Student: The target is an S26 family signal peptidase from Actinomycetota.

Target sequence: MRRFQVVEASMEPSLHAGDGVLAVRSRRARRGEIRVFEHPLRPGFWLVKRVDHVRGDRFEAVSDNPDAGAIDSRVFGDVPIAGSYRVVFTVRAGR

Starting minibinder: QPPYFDVRPDDDGEWGPGLPASPDEAMQAQSRRLDELRRLARAGKLSAAEREEYERALEYWPEFQAEYRKDRRRARRRARRAQ

Tutor: All structures and outcomes here are computed predictions, not laboratory measurements.

Student: The first mutant is P3W/F64W. Binder Pro3, in a loop, grazes target Phe45, while Phe64, in helix 2, rests on target Met1 and Val24. What happens to predicted affinity?

Tutor: It falls, so the starting design remains the incumbent. No reliable pose emerges. Tryptophan may be too bulky at one site, but neither change can be singled out.

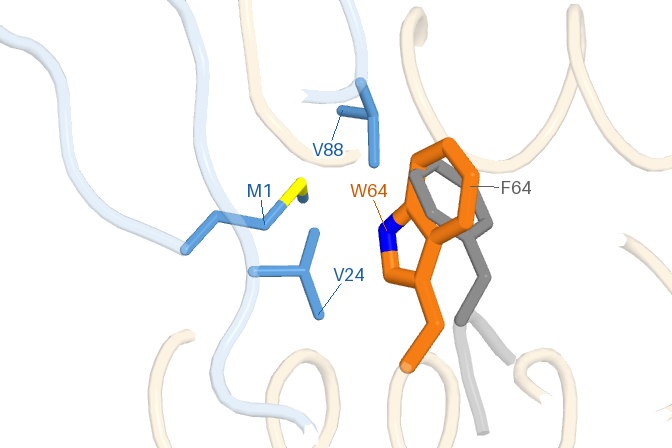
F64W near target Met1, Val24 and Val88, with the old side chain gray, the new one orange and target residues blue. Throughout, dashed lines are the polar contacts of just the one model drawn; some don't hold up in repeat predictions, and the text doesn't count them.

Student: In helix 2, Tyr60 touches target Arg28 and Arg86 and hydrogen-bonds to Glu33; binder Tyr68 skims target Met1. Does Y60E/Y68L raise, lower or preserve predicted binding?

Tutor: It roughly preserves it, and the incumbent stays. The pose shifts, with Glu60 lying against target Val88 and Phe89 and hydrogen-bonding to Thr90. These contacts may offset those lost.

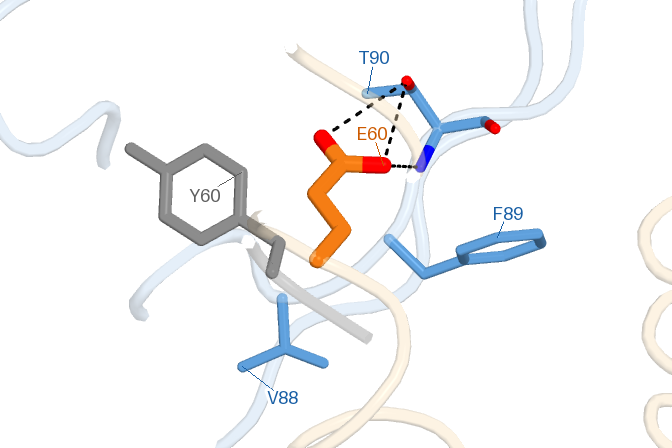
Y60E with target Val88, Phe89 and Thr90.

Student: Binder Leu19, in a loop, nestles against target Gly20, Val21 and Val91. Is predicted binding enhanced by L19S?

Tutor: No, diminished, and the binder cannot be placed with confidence. Small, polar serine probably cannot cover that hydrophobic patch as leucine does.

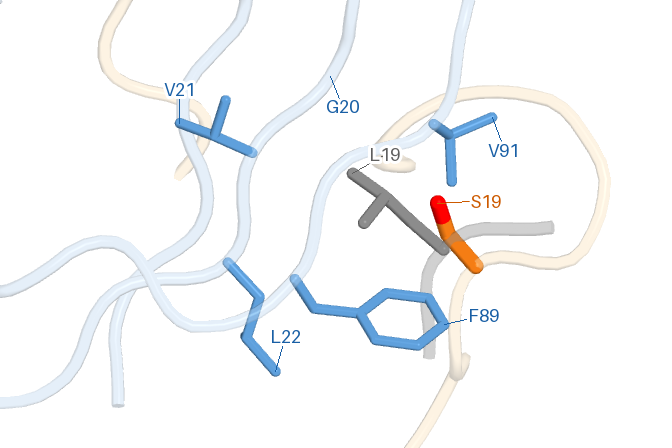
L19S with target Gly20, Val21 and Val91.

Student: Y60Q replaces the binder tyrosine beside target Arg28, Glu33 and Arg86. Is this mutant expected to hold on as well as before?

Tutor: Yes, about as well, though it is not kept. Gln60 meets target Val88, and binder Trp15 gains target Phe4, Val21 and Val91. The tyrosine ring appears dispensable.

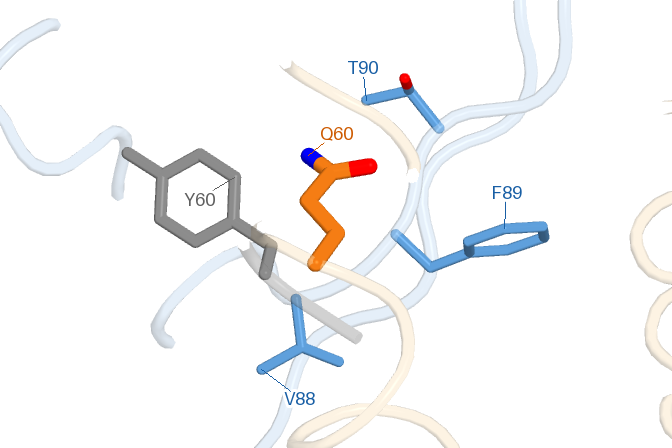
Y60Q with target Val88, Phe89 and Thr90.

Student: Next is P3F/D6Q. Binder Pro3 grazes target Phe45; loop residue Asp6 hydrogen-bonds to target Ser10 and forms a salt bridge with Lys49. What happens to modelled affinity?

Tutor: It holds steady, leaving the incumbent in place. Phe3 leans on target Phe45, while neutral Gln6 loses the Ser10 and Lys49 links but retains most backbone bonds. Gain and loss may cancel.

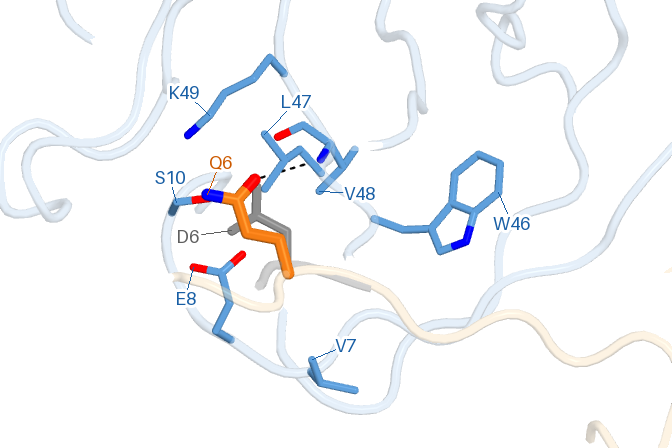
D6Q with target Ser10, Trp46 and Lys49.

Student: D6E/R8N changes that aspartate and the binder strand's Arg8, which hydrogen-bonds to target Gln5 and touches target Val7. Does it raise, lower or preserve predicted binding?

Tutor: It preserves it, without being adopted. Glu6, still acidic, keeps target Ser10 and Lys49. Asn8 retains only the backbone bond to target Gln5, which seems sufficient here.

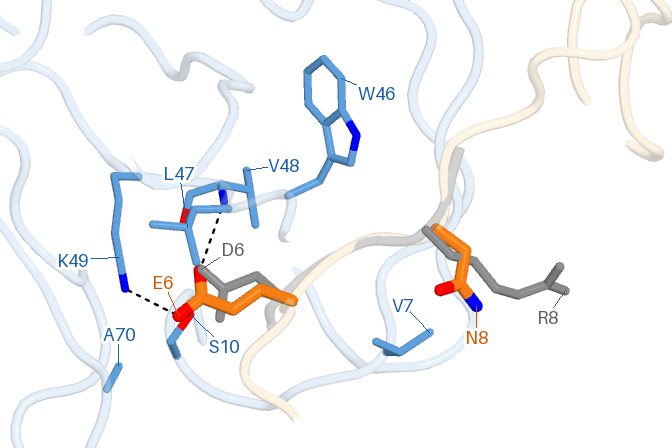
D6E/R8N with target Val7, Ser10 and Lys49.

Student: Binder loop residue Phe5 lies on target Phe45 and Trp46, and Leu19 covers the patch around target Val21. Is computed binding enhanced by F5E/L19A?

Tutor: No, diminished. Glu5 loses target Trp46, and Ala19 scarcely reaches target Val91. Both changes remove hydrophobic surface, so either could contribute.

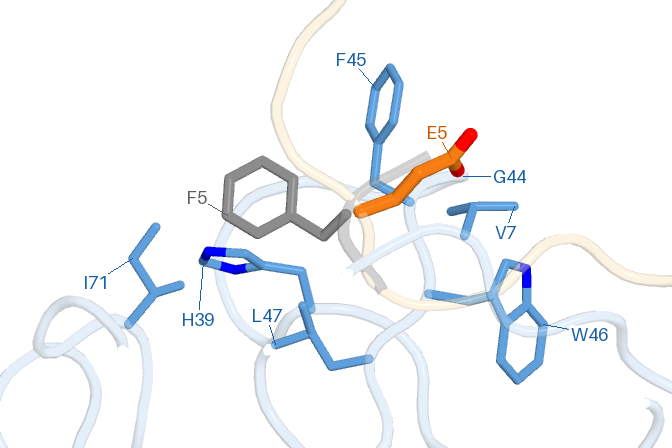
F5E with target Phe45 and Trp46.

Student: Binder Pro20, in a loop, contacts target Leu22 and Phe89; Ala26, in helix 1, contacts target Met1. Is P20M/A26F predicted to hold on as well?

Tutor: No, less well, and its placement is uncertain. Losing proline's rigidity or crowding the alanine site could be responsible, but there are no dependable contacts to judge by.

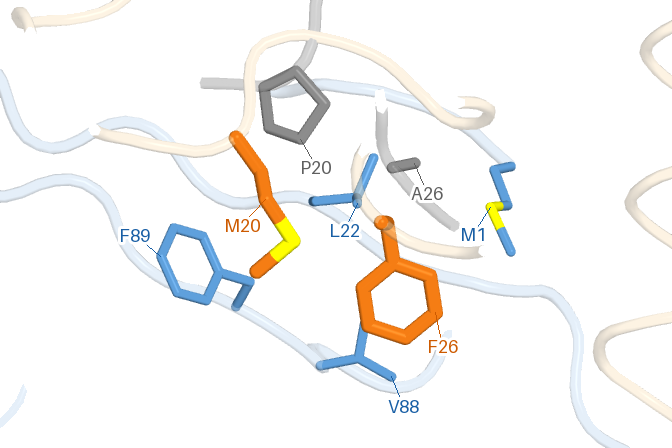
P20M/A26F with target Met1, Leu22 and Phe89.

Student: L19Q/R72Q replaces the leucine on target Val21 and Val91, plus a helix 2 arginine with no lasting target contact. What happens to predicted affinity?

Tutor: It falls, with no trustworthy pose. The pair cannot be separated, but every Leu19 replacement so far fits a need for a sizeable nonpolar side chain.

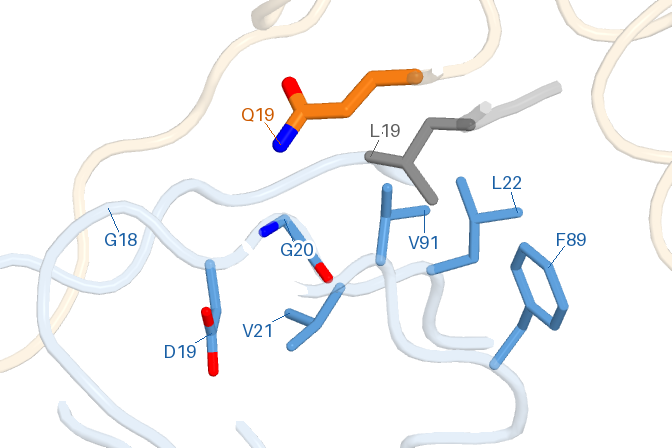
L19Q with target Gly20, Val21 and Val91.

Student: In helix 2, Pro62 has no stable partner on the target, and Phe64 sits on target Met1 and Val24. Does P62D/F64V raise, lower or preserve modelled binding?

Tutor: It raises it, making this the incumbent. The binder shifts, and Val64 settles on target Val88 and Phe89, while Asp62 stays free. Compact valine may suit that hydrophobic strand, though neither change is isolated. Binder Trp15 gains contacts too, but it gains the same ones in Y60Q without benefit.

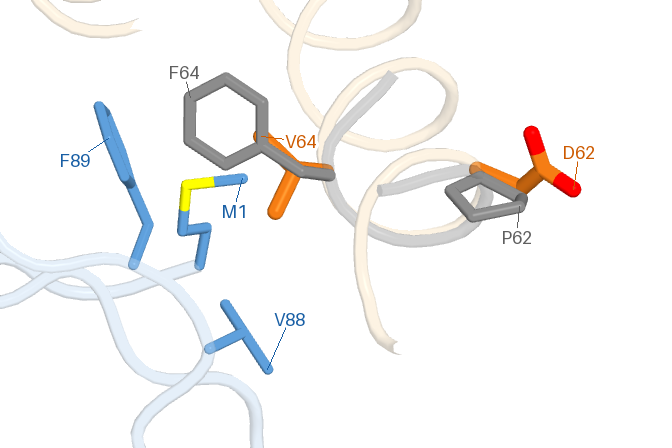
P62D/F64V with target Met1, Val88 and Phe89.

Student: Pro23, in the incumbent's helix 1, makes no consistent target contact. Is predicted binding enhanced by P23Y?

Tutor: Yes, enhanced, and the change is carried forward. Tyr23 reaches target Met1, Arg3 and Leu22, and binder Arg56 picks up target Ile34. The broad ring probably covers surface that proline leaves exposed.

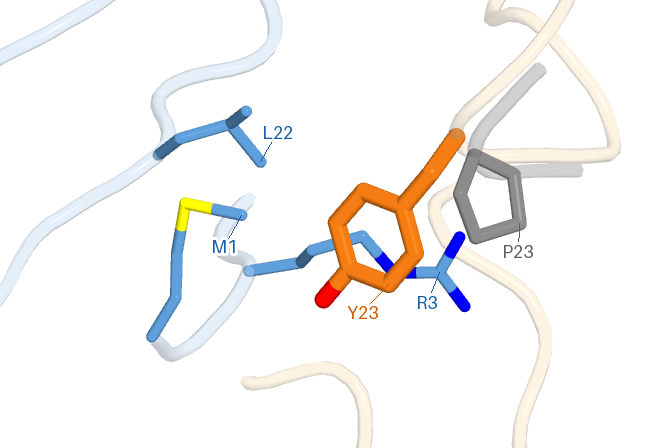
P23Y with target Met1, Arg3 and Leu22.

Student: Binder Asp6 pairs with target Lys49, and strand residue Pro9 fits against target Phe4 and Trp46. Is D6E/P9F expected to hold on as well as the new incumbent?

Tutor: No, less well. Glu6 keeps the salt bridge and Phe9 adds target Arg2, but binder Asp10 loses its backbone bond to target Arg3. The larger ring may disturb the strand pairing.

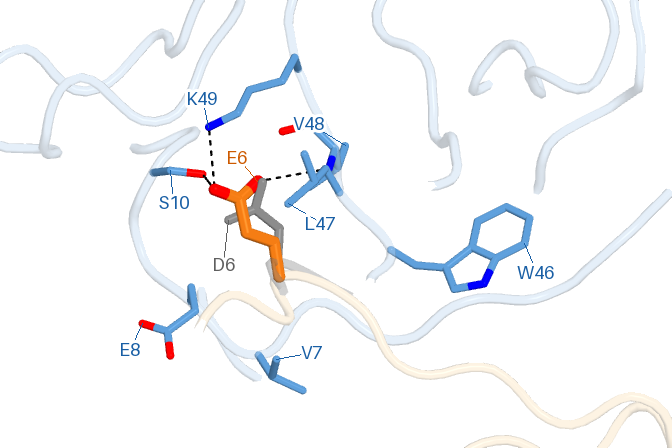
D6E with target Ser10, Val48 and Lys49.

Student: D6E/S22G combines the same change beside target Lys49 with one at Ser22, a helix 1 residue lacking steady contacts. What happens to computed affinity?

Tutor: It holds steady, so the incumbent stands. Glu6 retains the main polar links, and Gly22 brushes target Val91 and Arg92. The pose shifts, apparently trading contacts evenly.

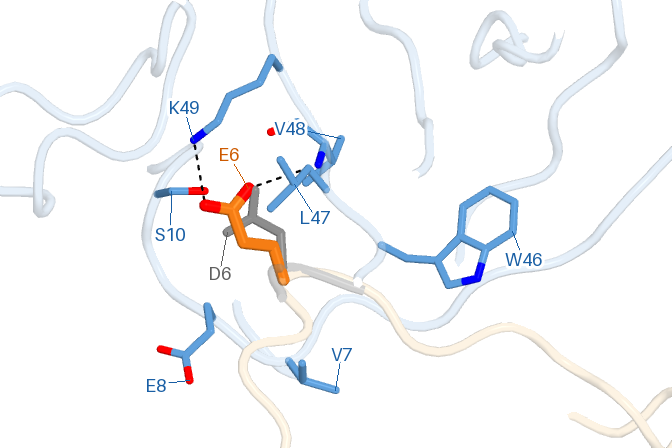
D6E with target Glu8, Ser10 and Lys49.

Student: In the binder's loops, Pro3 now rests on target Phe45, and Gly13's backbone hydrogen-bonds to target Arg3. Does P3S/G13Y raise, lower or preserve predicted binding?

Tutor: It lowers it. Ser3 swaps target Phe45 for a hydrogen bond to Glu8, while Tyr13 loses Arg3 and finds no replacement. The ring may fit this loop poorly, though either change could matter.

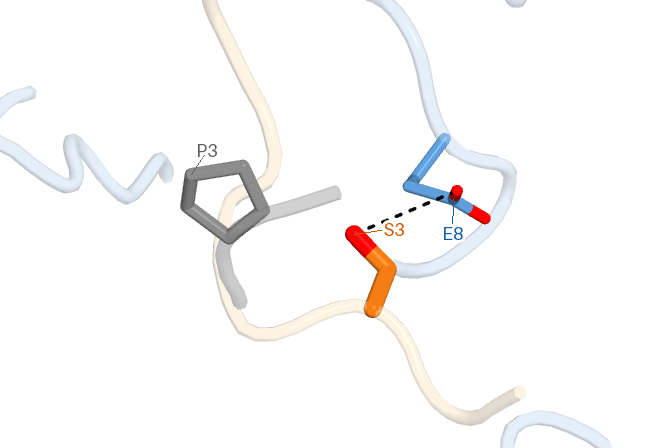
P3S with target Glu8.

Student: In helix 2, Glu67 lies against target Met1, which binder Tyr68 only skims. Is modelled binding enhanced by E67Q/Y68F?

Tutor: No, diminished. Gln67 still meets target Met1, and Phe68 has no regular contact. These small differences don't explain the drop, although losing a negative charge near an arginine-rich target might.

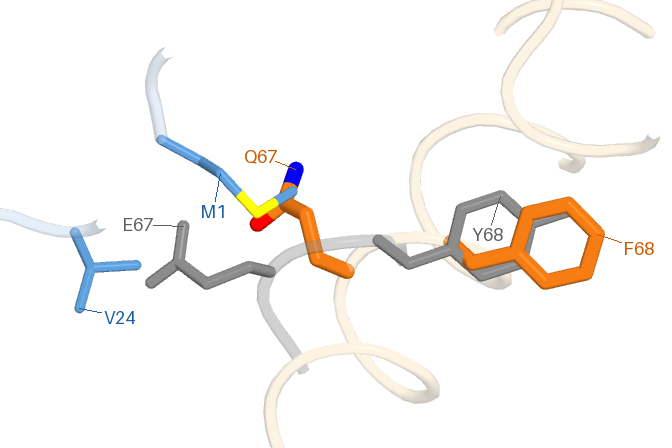
E67Q/Y68F with target Met1 and Val24.

Student: Binder loop residue Tyr4 touches target Arg42, and Arg8 bonds to target Gln5. Is Y4F/R8N predicted to hold on as well?

Tutor: Yes, about as well, but it is not retained. Phe4 touches target Arg42 and Phe45, and Asn8 keeps the backbone bond. Neither the hydroxyl nor the arginine side chain looks essential here.

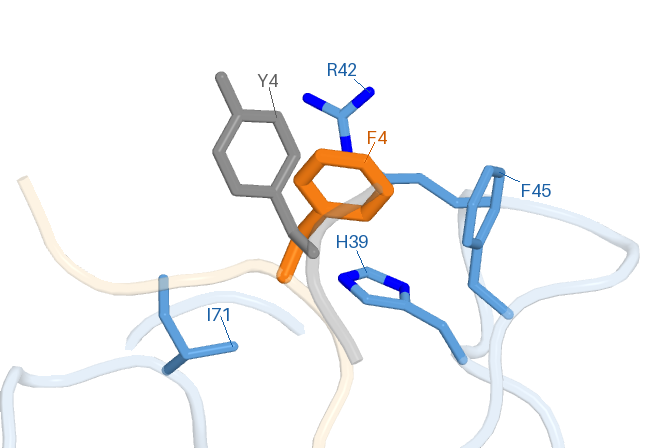
Y4F with target Arg42 and Phe45.

Student: D6E/R8N returns on this incumbent, changing the partners of target Lys49 and Gln5. What happens to predicted affinity?

Tutor: It falls. The salt bridge survives, but Glu6 lacks the backbone bond to target Glu8, Asn8 lacks the side-chain bond to target Gln5, and binder Phe5 and Gly18 lose contacts. Since this pair is neutral on the starting design, its cost seems to depend on the surrounding binder.

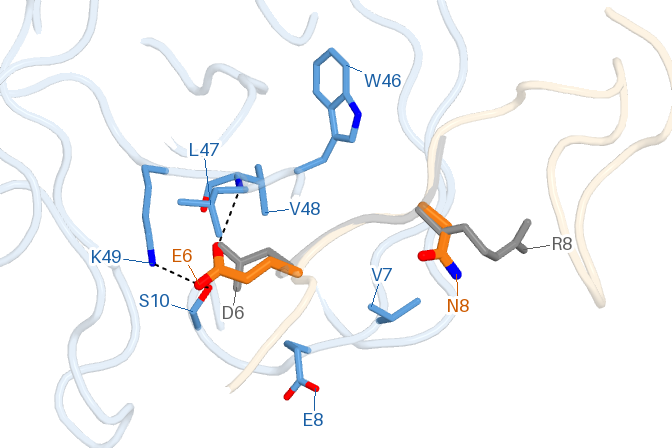
D6E/R8N with target Val7, Glu8 and Lys49.

Student: Binder Gly13 bonds through its backbone to target Arg3, and Ala26 now just reaches target Phe89. Does G13N/A26G raise, lower or preserve computed binding?

Tutor: It raises it, giving a new incumbent. Asn13 keeps that bond and also presses against Arg3, while Gly26 still grazes Phe89. The pose shifts, bringing binder Ser22 to target Arg92 and Tyr23 to target Phe89, as binder Trp15 gives up some contacts. Asparagine may add grip and glycine may make room, but their shares are unknown.

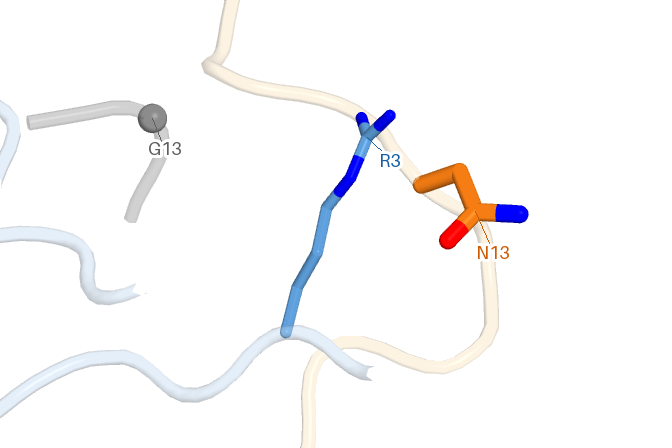
G13N with target Arg3.

Student: P9F/G26A changes the proline on target Phe4 and Trp46, and the glycine near target Phe89. Is this mutant expected to hold on as well?

Tutor: No, far less well. Phe9 adds target Arg2 and Ala26 contacts Phe89, but the pose moves, breaking backbone bonds from binder Asp6 and Asp10 to target Glu8 and Arg3. Both P9F mutants lose the Asp10 bond, suggesting that phenylalanine disrupts pairing, although it never appears alone.

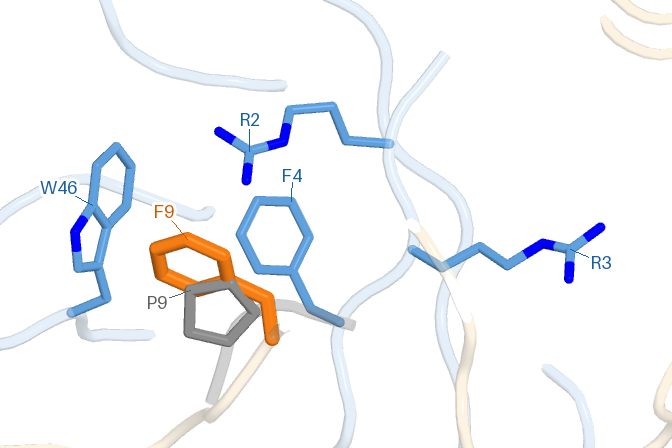
P9F with target Arg2, Arg3, Phe4 and Trp46.

Student: Which design is best overall?

Tutor: The one carrying G13N/P23Y/A26G/P62D/F64V. It is predicted to bind far better than the start, with a confidently modelled interface.

Final sequence: QPPYFDVRPDDDNEWGPGLPASYDEGMQAQSRRLDELRRLARAGKLSAAEREEYERALEYWDEVQAEYRKDRRRARRRARRAQ

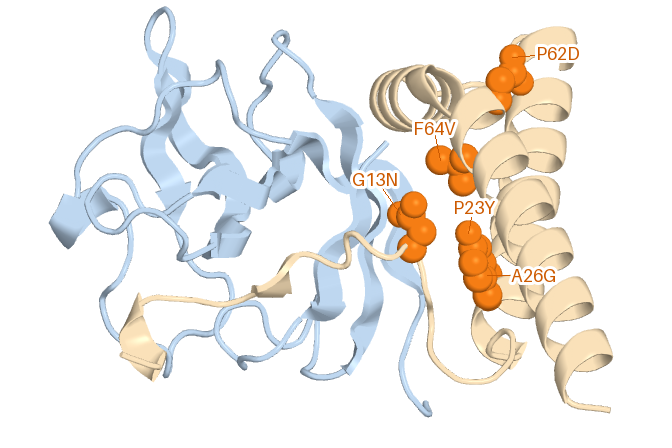
The final complex, with the target pale blue, the binder pale orange and side chains that differ from the start as orange spheres.

Student: What does this target want from a binder?

Tutor: The predictions favor backbone pairing along binder positions 6 to 10. Aspartate at 6 engages target Ser10 and Lys49, though substitutes are sometimes tolerated. Compact, nonpolar Val7 and Pro9 on the binder fit target Phe4 and Trp46. Nearby, binder aromatics at 4 and 5 cover target Phe45, and Asn13 meets target Arg3.

They also favor hydrophobic cover for target Val88, Phe89 and Val91, using tyrosine at binder position 23 and valine at 64, with glycine at 26 alongside. Only Tyr23's benefit is shown in isolation. Binder acids at 11, 59, 67 and 71 pair with target arginines, while position 60 accepts polar replacements in the starting design.

The predictions argue against a small or polar residue at binder position 19 and, less certainly because the changes come paired, against large rings at 9, 13 or 26 and tryptophan at 64. Above all, they disfavor gaining side-chain contacts at the expense of the strand's backbone pairing.